# Nanobody variants against the small subunit of bacterial nitrite reductase (NADH)

Target, the nitrite reductase small subunit: MTEWQRVCELDALVPDRGAAALIGGHQVALFRLSDSGEVHAVDHLDPFSHANVMARGLVGSRKGTPTVASPMHKQSFDLLTGQCLDDPEVSLQVWPTRVSDGWVEVQVEARSGAA

Starting nanobody, numbered sequentially: QVQLQESGGGLVQAGGSLRLSCAASGRDFIPIQMGWYRQAPGKEREFVATISRIGRTDYADSVKGRFTISRDNAKNTVYLQMNSLKPEDTAVYYCAAEVMLIEDGLPIIRRGKLYWGQGTQVTVSS

Predicted complex (target, then binder):
């Protein structure tokens, strides 16, 4: 699966607030950043709490790197790489994103019937 | 949870005009894309027109130049102005929307999920 999947119009995302998207069997957390105007896509599943909550996380920055902190346990993750800043052995899945013709698109593999 | 209610259908002579409205109602949602489809007796439901939140439109070839879709985002309402109506336009017209559901303050997007209205009959007599 190499095709971009259309998710929503860019204007539907509130800057620095998360939204969840159910795409191709994945639960994806989306963040539109006010600083850069970029959109980032990471796994909605918090690897520490095992709950789908990352879209509720707090957007921040560490040394110029955009981050999201889990609402459950406050671990912070690099939005570009997915790496947890507090535990180098833990990471979130990240997916490529783009804005095309006013639409946010995410490149995810389709999963057969999986949530 | 999300309900679409069409209005404005009826009987009109060929060459006439009708304006359809569709209001989206419910709790905790934001319409993303809204549109109109139609189904004549014995035929499959076909696309008529769609409009994005920022006003980008698309139309079926059979209605271009005669129909105009518009929306009022503050009222979660989409409109279809139908001019120069033909007997071939006779159908049940359905409103459809893709939405973001708001769950405890969090927008949730399910791509490919359409919400449908109950339909409104448009009959064009010759």
């Amino acid at each position: 699966m190499t095709e971009w999947q259309r998710v929503c119009e860019l204007d539907a995302l509130v800057p620095d607030r998360g939204a969840a998207a159910l795409i191709g069997g994945h639960q994806v957390a989306l963040f539109r950043l006010s600083d850069s105007g970029e959109v980032h896509a990471v796994d909605h599943l918090d690897p520490f709490s095992h709950a789908n909550v990352m879209a509720r996380g707090l957007v921040g920055s560490r040394k110029g790197t955009p981050t999201v902190a889990s609402p459950m346990h406050k671990q912070s993750f690099d939005l570009l790489t997915g790496q947890c800043l507090d535990d180098p052995e833990v990471s979130l899945q990240v997916w490529p994103t783009r804005v095309s013709d006013g639409w946010v698109e995410v490149q995810v593999e389709a999963r057969s019937g999986a949530a | 949870q999300v309900q679409l209610q069409e209005s404005g259908g009826g009987l009109v002579q060929a060459g006439g005009s009708l304006r359809l409205s569709c209001a989206a109602s419910g709790r905790d949602f934001i319409p993303i894309q809204m549109g109109w489809y139609r189904q004549a007796p014995g035929k499959e439901r076909e696309f008529v027109a769609t409009i994005s939140r920022i006003g980008r439109t698309d139309y079926a070839d059979s209605v271009k130049g005669r129909f105009t879709i518009s929306r009022d985002n503050a009222k979660n309402t989409v409109y279809l102005q139908m001019n120069s109506l033909k007997p071939e336009d006779t159908a049940v017209y359905y409103c459809a929307a893709e939405v973001m559901l708001i769950e405890d303050g969090l927008p949730i997007i399910r791509r490919g999920k359409l919400y449908w209205g109950q339909g409104t009959q448009v009959t064009v007599s010759s």

All structures and changes in binding here are computed predictions, not measurements.

## Trial 1: I32Y/P107N

Binder Ile32 in CDR1 becomes tyrosine and Pro107 in CDR3 becomes asparagine. The starting design has no reliable docking position, so their contacts are unknown. The variant ranks lower. Its placement is also uncertain, leaving no structural explanation.

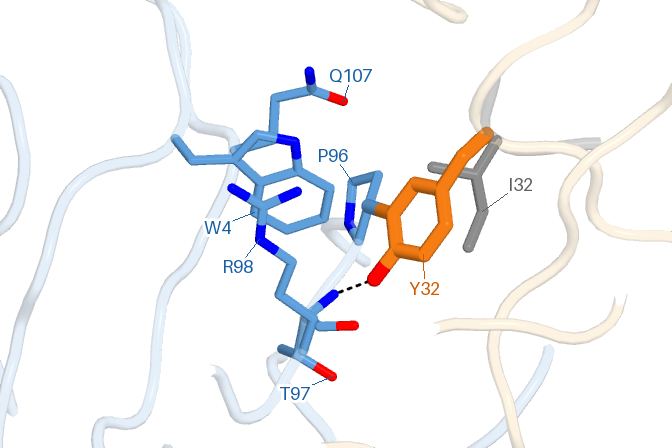
I32Y near target Trp4, Pro96 and Arg98, with the old binder overlaid on the new pose, the old side chain gray, the new one orange and target residues blue. In every panel, a dashed line is a polar contact in that particular model; only those that persist from model to model count as bonds in the text.

## Trial 2: M100K/I109F

In CDR3, Met100 becomes a charged lysine and Ile109 an aromatic phenylalanine; neither has a known partner. Predicted binding is reduced. The model still cannot place the nanobody with confidence, and the start remains the incumbent.

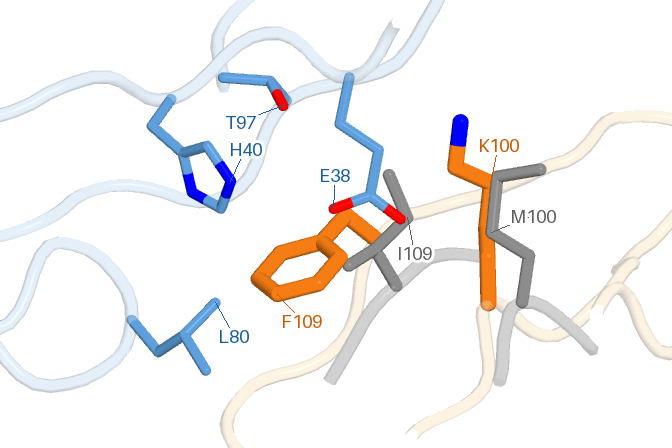
M100K/I109F near target Glu38, His40 and Leu80, with the old binder overlaid on the new pose.

## Trial 3: D104S

Serine removes the negative charge of CDR3 Asp104, whose contacts are likewise undefined. This is predicted to weaken binding. Without a trustworthy complex, the cause stays open.

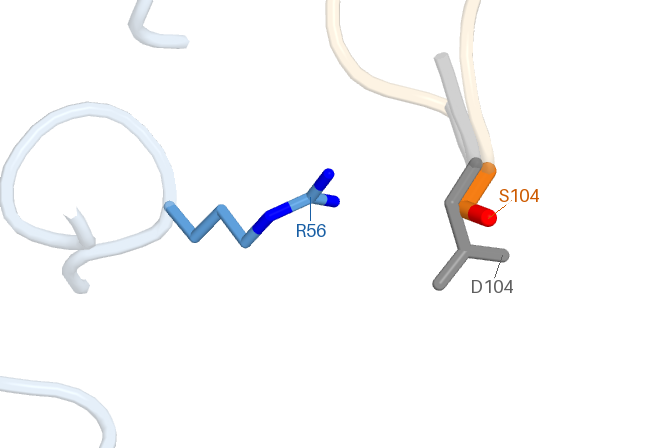
D104S beside target Arg56.

## Trial 4: R111V

CDR3 Arg111, also without an assignable partner, becomes a small, hydrophobic valine. The modelled interface improves greatly, making this the incumbent.

Val111 nestles against target Val7, Leu22 and Ile23, and its backbone hydrogen-bonds to that of Leu22. These strand residues form a nonpolar patch that probably accommodates a long, charged arginine poorly. Valine suits both the chemistry and the extended backbone needed for strand pairing.

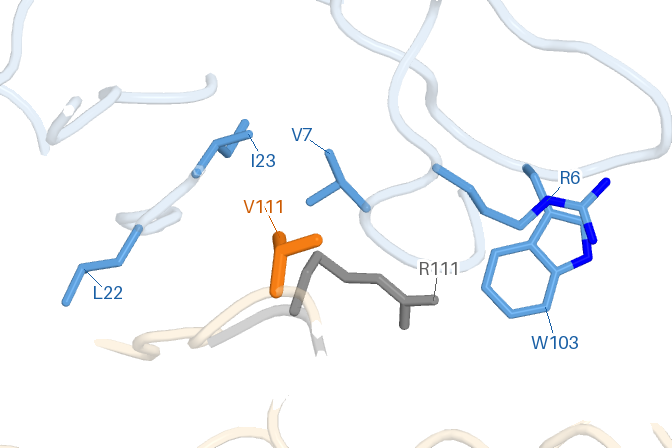
R111V with target Val7, Leu22 and Ile23.

## Trial 5: S52T/R110T

Threonine replaces both CDR2 Ser52, which hydrogen-bonds to target Glu9, and CDR3 Arg110, which rests on target Leu22. Predicted binding is essentially unchanged, so the incumbent stays.

Thr52 keeps the hydrogen bond and adds packing against target Glu9 and Trp103, while Thr110 still meets Leu22. Binder Leu106 gains target Ala19, but binder Val111 loses its packing against Leu22. The gains and losses may cancel.

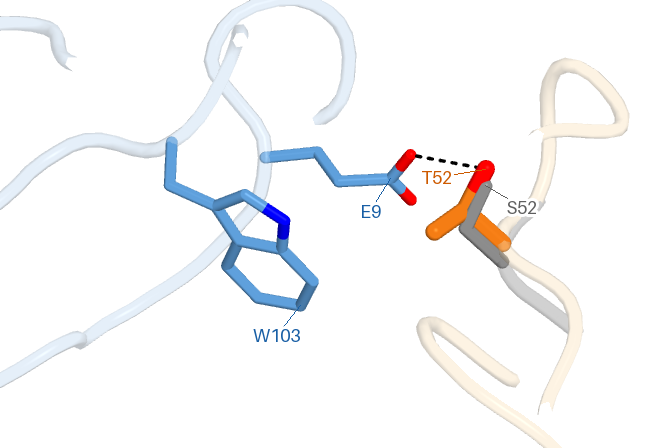
S52T with target Glu9 and Trp103.

## Trial 6: D104W/L106Y

Two aromatics enter CDR3. They replace Asp104, whose backbone hydrogen-bonds to target Arg56, and Leu106, which lies against the target's helical Ala55 and Arg56. The pair is predicted to diminish binding.

Tyr106 additionally reaches target Ala20 and His44, but Trp104 only grazes Arg56, and binder Glu103 also loses its backbone bond to that arginine. Wider packing apparently fails to repay the lost hydrogen bonds.

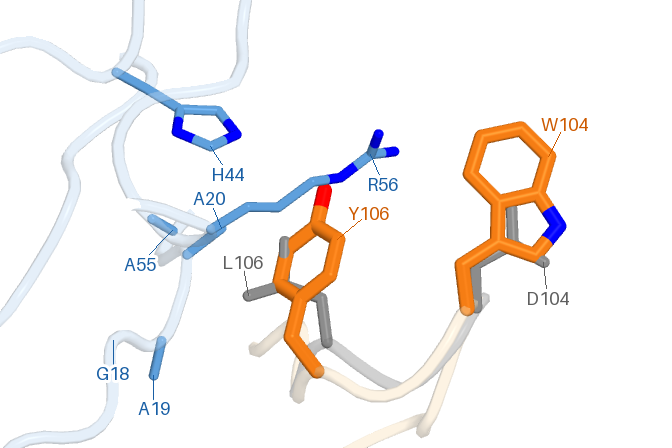
D104W/L106Y with target Ala20, His44, Ala55 and Arg56.

## Trial 7: P107I/I108L

Binder Pro107, backbone-paired with target Ala20, becomes isoleucine. Its neighbor Ile108, which brushes target Ala20 and Leu22, becomes leucine. The result ranks lower.

The backbone bond survives, and the new side chains meet target Ala19 and Ala20 respectively, but binder Arg110 leaves target Leu22. Removing proline's rigidity may cost something, though the mutations cannot be separated.

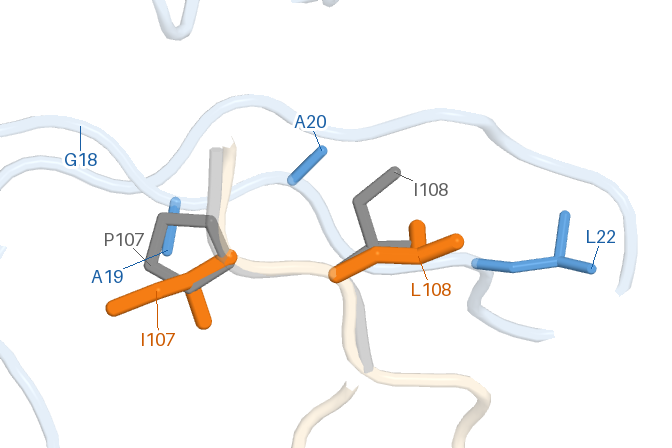
P107I/I108L with target Ala19, Ala20 and Leu22.

## Trial 8: Q33V/I54R

CDR1 Gln33, lying against target Trp103, becomes valine. CDR2 Ile54, only just reaching target Glu9 and Asp11, becomes arginine. Together they are predicted to boost binding, and both are carried forward.

Val33 keeps the tryptophan contact, while Arg54 lies along both acidic residues and makes a backbone hydrogen bond to Glu9. Binder Ile32 and Ser52 also gain packing against target Cys8 and Trp103 respectively. A positive charge near carboxylates and a nonpolar group on an aromatic ring could each help.

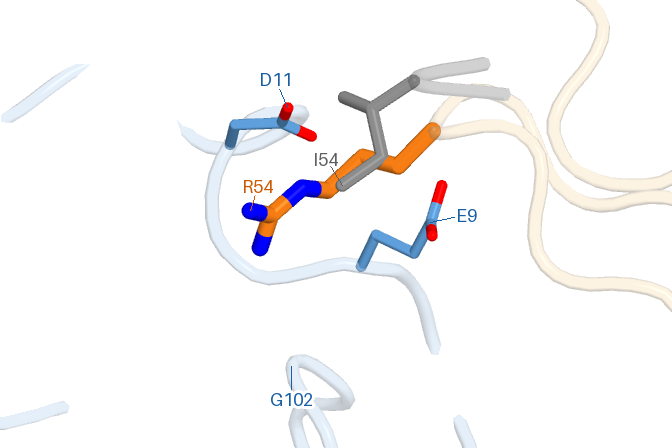
I54R with target Glu9, Asp11 and Gly102.

## Trial 9: S52H

Binder Ser52, now touching target Trp103 as well as bonding to Glu9, becomes histidine. The modelled interface deteriorates sharply.

His52 retains both partners, but binder Ile32 loses its packing against target Cys8 and Trp103. The ring probably takes up too much room and displaces CDR1, so keeping a local hydrogen bond is not enough.

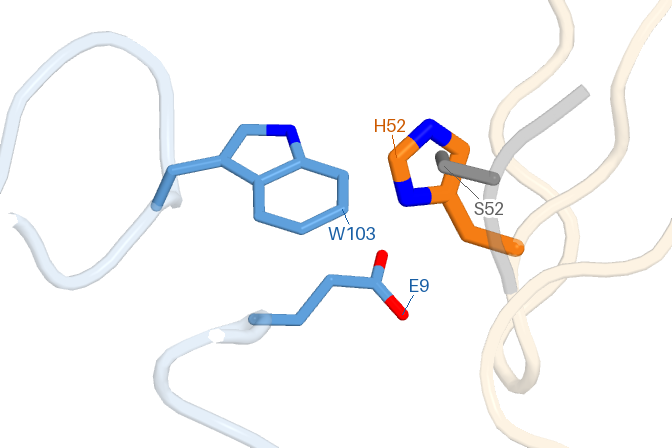
S52H with target Glu9 and Trp103.

## Trial 10: E98D

CDR3 Glu98, in marginal contact with target Val7, is shortened to aspartate. Predicted binding is reduced.

Asp98 has no consistent partner, and binder Ser52 slips off target Trp103. Since the charge is conserved, glutamate's extra reach may help position the surrounding loops.

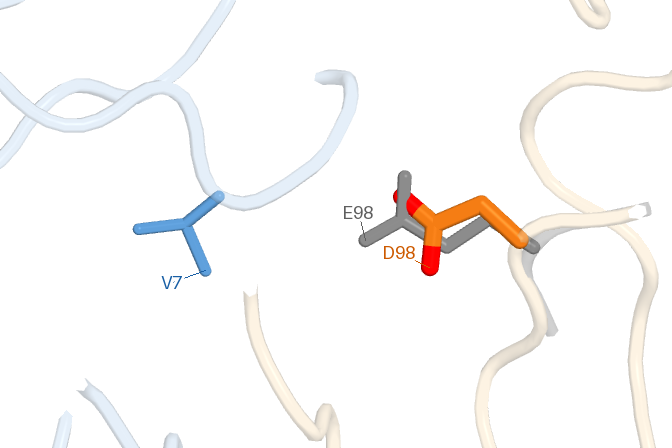
E98D near target Val7.

## Trial 11: E103Q/L106F

Binder Glu103, backbone-bonded to target Arg56, becomes glutamine, while Leu106, seated on target Ala55 and Arg56, becomes phenylalanine. This variant ranks below the incumbent.

Phe106 keeps the same helix contacts, but binder positions 103 and 104 both lose their backbone bonds to the arginine. Either the larger ring or the missing negative charge could shift the loop.

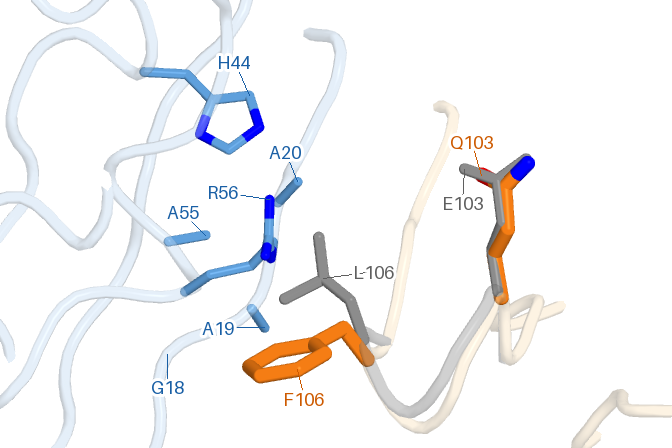
E103Q/L106F with target His44, Ala55 and Arg56.

## Trial 12: R53H

Histidine replaces CDR2 Arg53, which hydrogen-bonds through its backbone to target Glu9. Predicted binding is about the same, and arginine is retained.

His53 makes the same bond, although binder Met100 loses target Ala12. An interaction made by the main chain plausibly explains the tolerance for a different side chain.

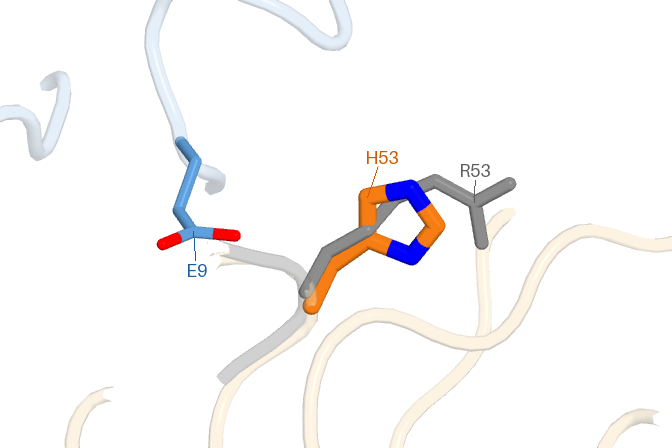
R53H beside target Glu9.

## Trial 13: R54L/M100V

Binder Arg54, engaging target Glu9 and Asp11, becomes leucine, and Met100, touching target Ala12, becomes valine. The combination is predicted to weaken binding.

Leu54 still meets Asp11 but gives up Glu9, including the backbone bond, and Val100 makes no lasting contact. Leucine is probably a poor match for the acidic surface, and valine may be too short to reach Ala12.

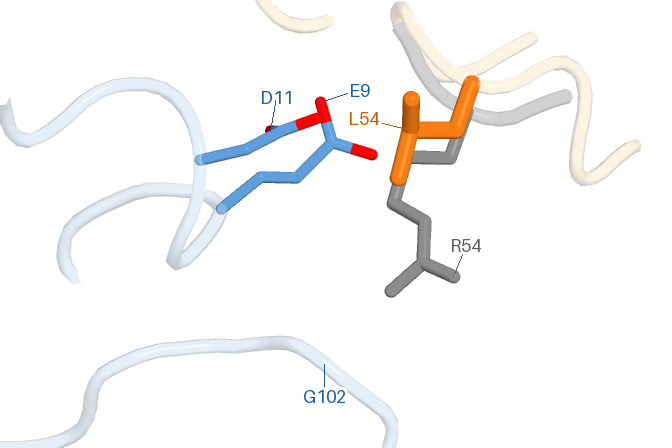
R54L with target Glu9, Asp11 and Gly102.

## Trial 14: I32L/I108V

Binder Ile32, packed against target Cys8 and Trp103, becomes leucine, while Ile108, skimming target Ala20, becomes valine. Predicted binding is improved, and this becomes the incumbent.

Leu32 only grazes target Cys8 and Ala12, and Val108 lightly touches target Ala20 and Leu22. These sparse contacts do not explain the gain, and neither mutation can be credited alone.

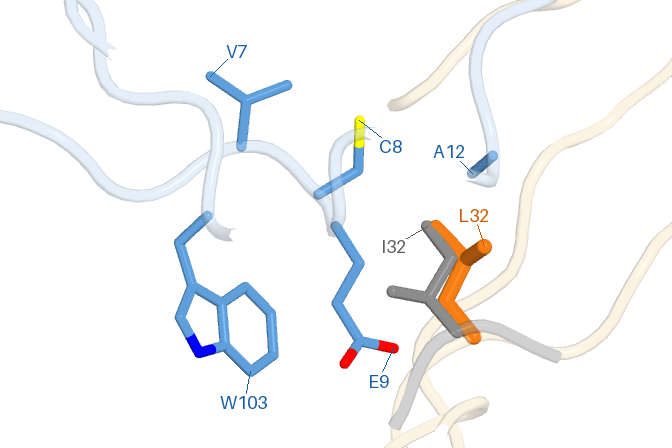
I32L with target Cys8, Ala12 and Trp103.

## Trial 15: L32W/I109V

Binder Leu32, brushing target Cys8 and Ala12, becomes tryptophan. Valine replaces binder Ile109, which covers target Val7 and Cys8 and pairs with the backbone of Ala20 and Leu22. The variant ranks far lower.

Val109 preserves the pairing but loses Cys8. Trp32 leans on target Glu9, and binder Arg54 loses its backbone bond there. Crowding at one site and underfilling at the other may both contribute.

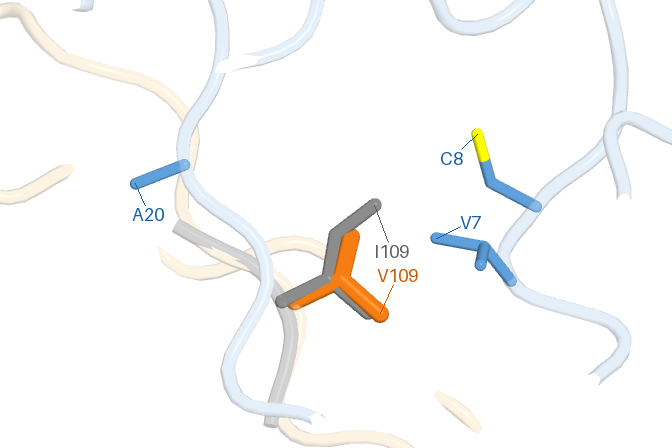
I109V with target Val7, Cys8 and Ala20.

## Trial 16: S52K/I109V

Lysine replaces binder Ser52, the partner of target Glu9 and Trp103, while Ile109, over target Val7 and Cys8, again becomes valine. The modelled interface deteriorates.

Lys52 trades the Glu9 hydrogen bond for a salt bridge to target Asp101, and binder Glu98 gains one to target Arg6. However, Val109 loses Cys8, and binder Arg54 loses Glu9. The new ion pairs seem insufficient compensation.

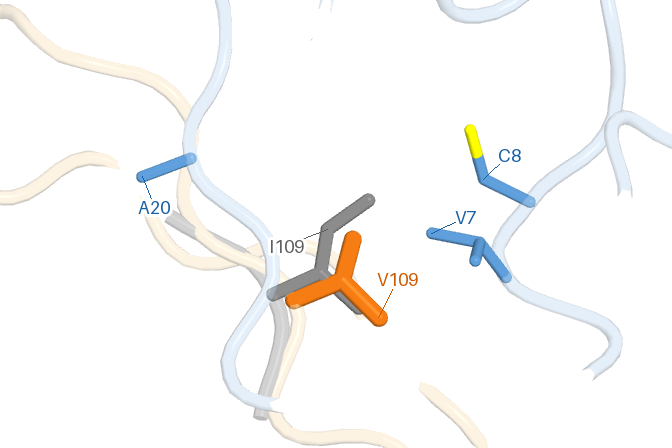
I109V beside target Val7, Cys8 and Ala20.

## Trial 17: V33L/L106I

Binder Val33, on target Trp103, grows to leucine, and Leu106, on target Ala55 and Arg56, becomes isoleucine. These mutations are predicted to diminish binding.

Leu33 scarcely reaches the tryptophan. Ile106 stays on the helix, but binder Glu103 and Asp104 lose their backbone bonds to target Arg56. With hydrophobic character preserved, side-chain shape is the likely issue.

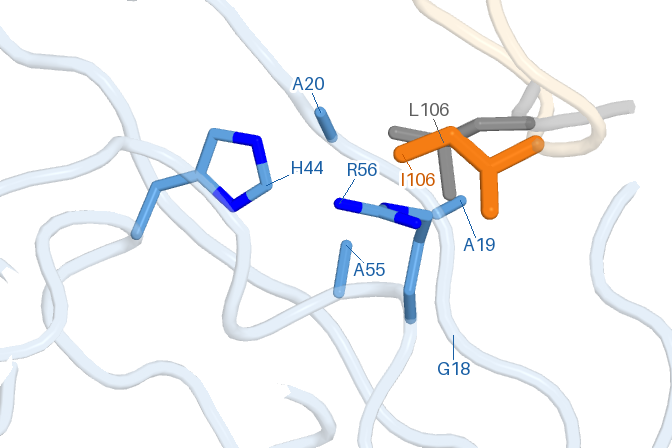
L106I with target His44, Ala55 and Arg56.

## Trial 18: L106F/I109V

Phenylalanine replaces binder Leu106 against target Ala55 and Arg56, and valine replaces Ile109 against target Val7 and Cys8. Predicted binding is greatly reduced.

Phe106 spreads onto target Gly18 and Ala19, but Val109 keeps only its backbone bonds. Binder Met100 and Val111 also lose packing against target Ala12 and Leu22 respectively. The erosion of this nonpolar contact probably outweighs what the ring adds.

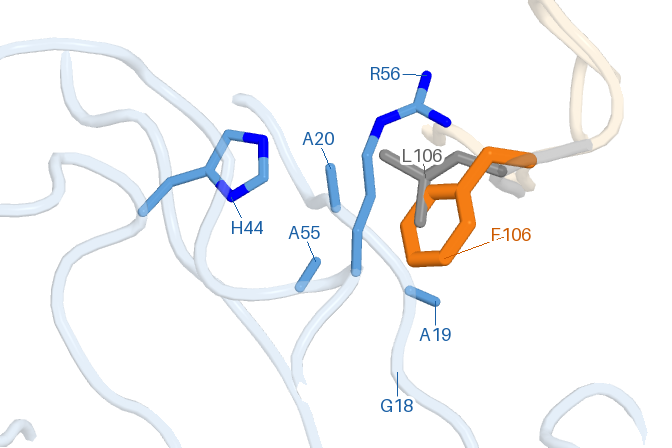
L106F with target Gly18, Ala19, Ala55 and Arg56.

## What the predictions favor

The best design overall comes from trial 14. It carries I32L/Q33V/I54R/I108V/R111V, ranks far above the start and has a confidently predicted interface.

Final sequence: QVQLQESGGGLVQAGGSLRLSCAASGRDFIPLVMGWYRQAPGKEREFVATISRRGRTDYADSVKGRFTISRDNAKNTVYLQMNSLKPEDTAVYYCAAEVMLIEDGLPVIRVGKLYWGQGTQVTVSS

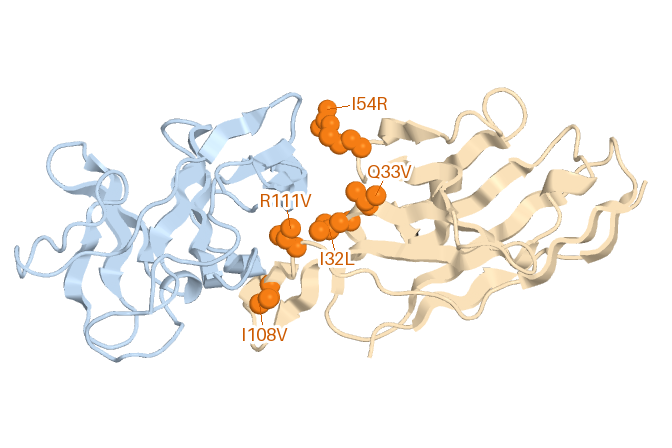
The final complex, with the target pale blue, the binder pale orange and side chains that differ from the start as orange spheres.

The predictions favor a CDR3 that pairs its backbone with target Ala20 and Leu22 through binder Pro107, Ile109 and Val111, while branched nonpolar side chains cover target Val7, Cys8, Leu22 and Ile23. Valine at 111 has the clearest support. Isoleucine at 109 and leucine at 106 also appear preferred, although they were only changed alongside other mutations. Binder Met100 reaches target Ala12, and the backbones of binder Glu103 and Asp104 hold target Arg56.

In CDR2, the model favors a small hydroxyl residue at 52 for target Glu9, and arginine at 54, which forms a salt bridge with target Asp11 in the final design. The binder's own Arg56 bonds to the backbone of target Asp101, and compact Val33 in CDR1 sits on target Trp103. Binder positions 53 and 110 look more tolerant.

The predictions argue against arginine at binder position 111, bulk at 52, aromatics at 32 or 106, and shorter side chains at 98 or 109. Extra contacts tend not to help when they cost existing hydrogen bonds or nonpolar packing.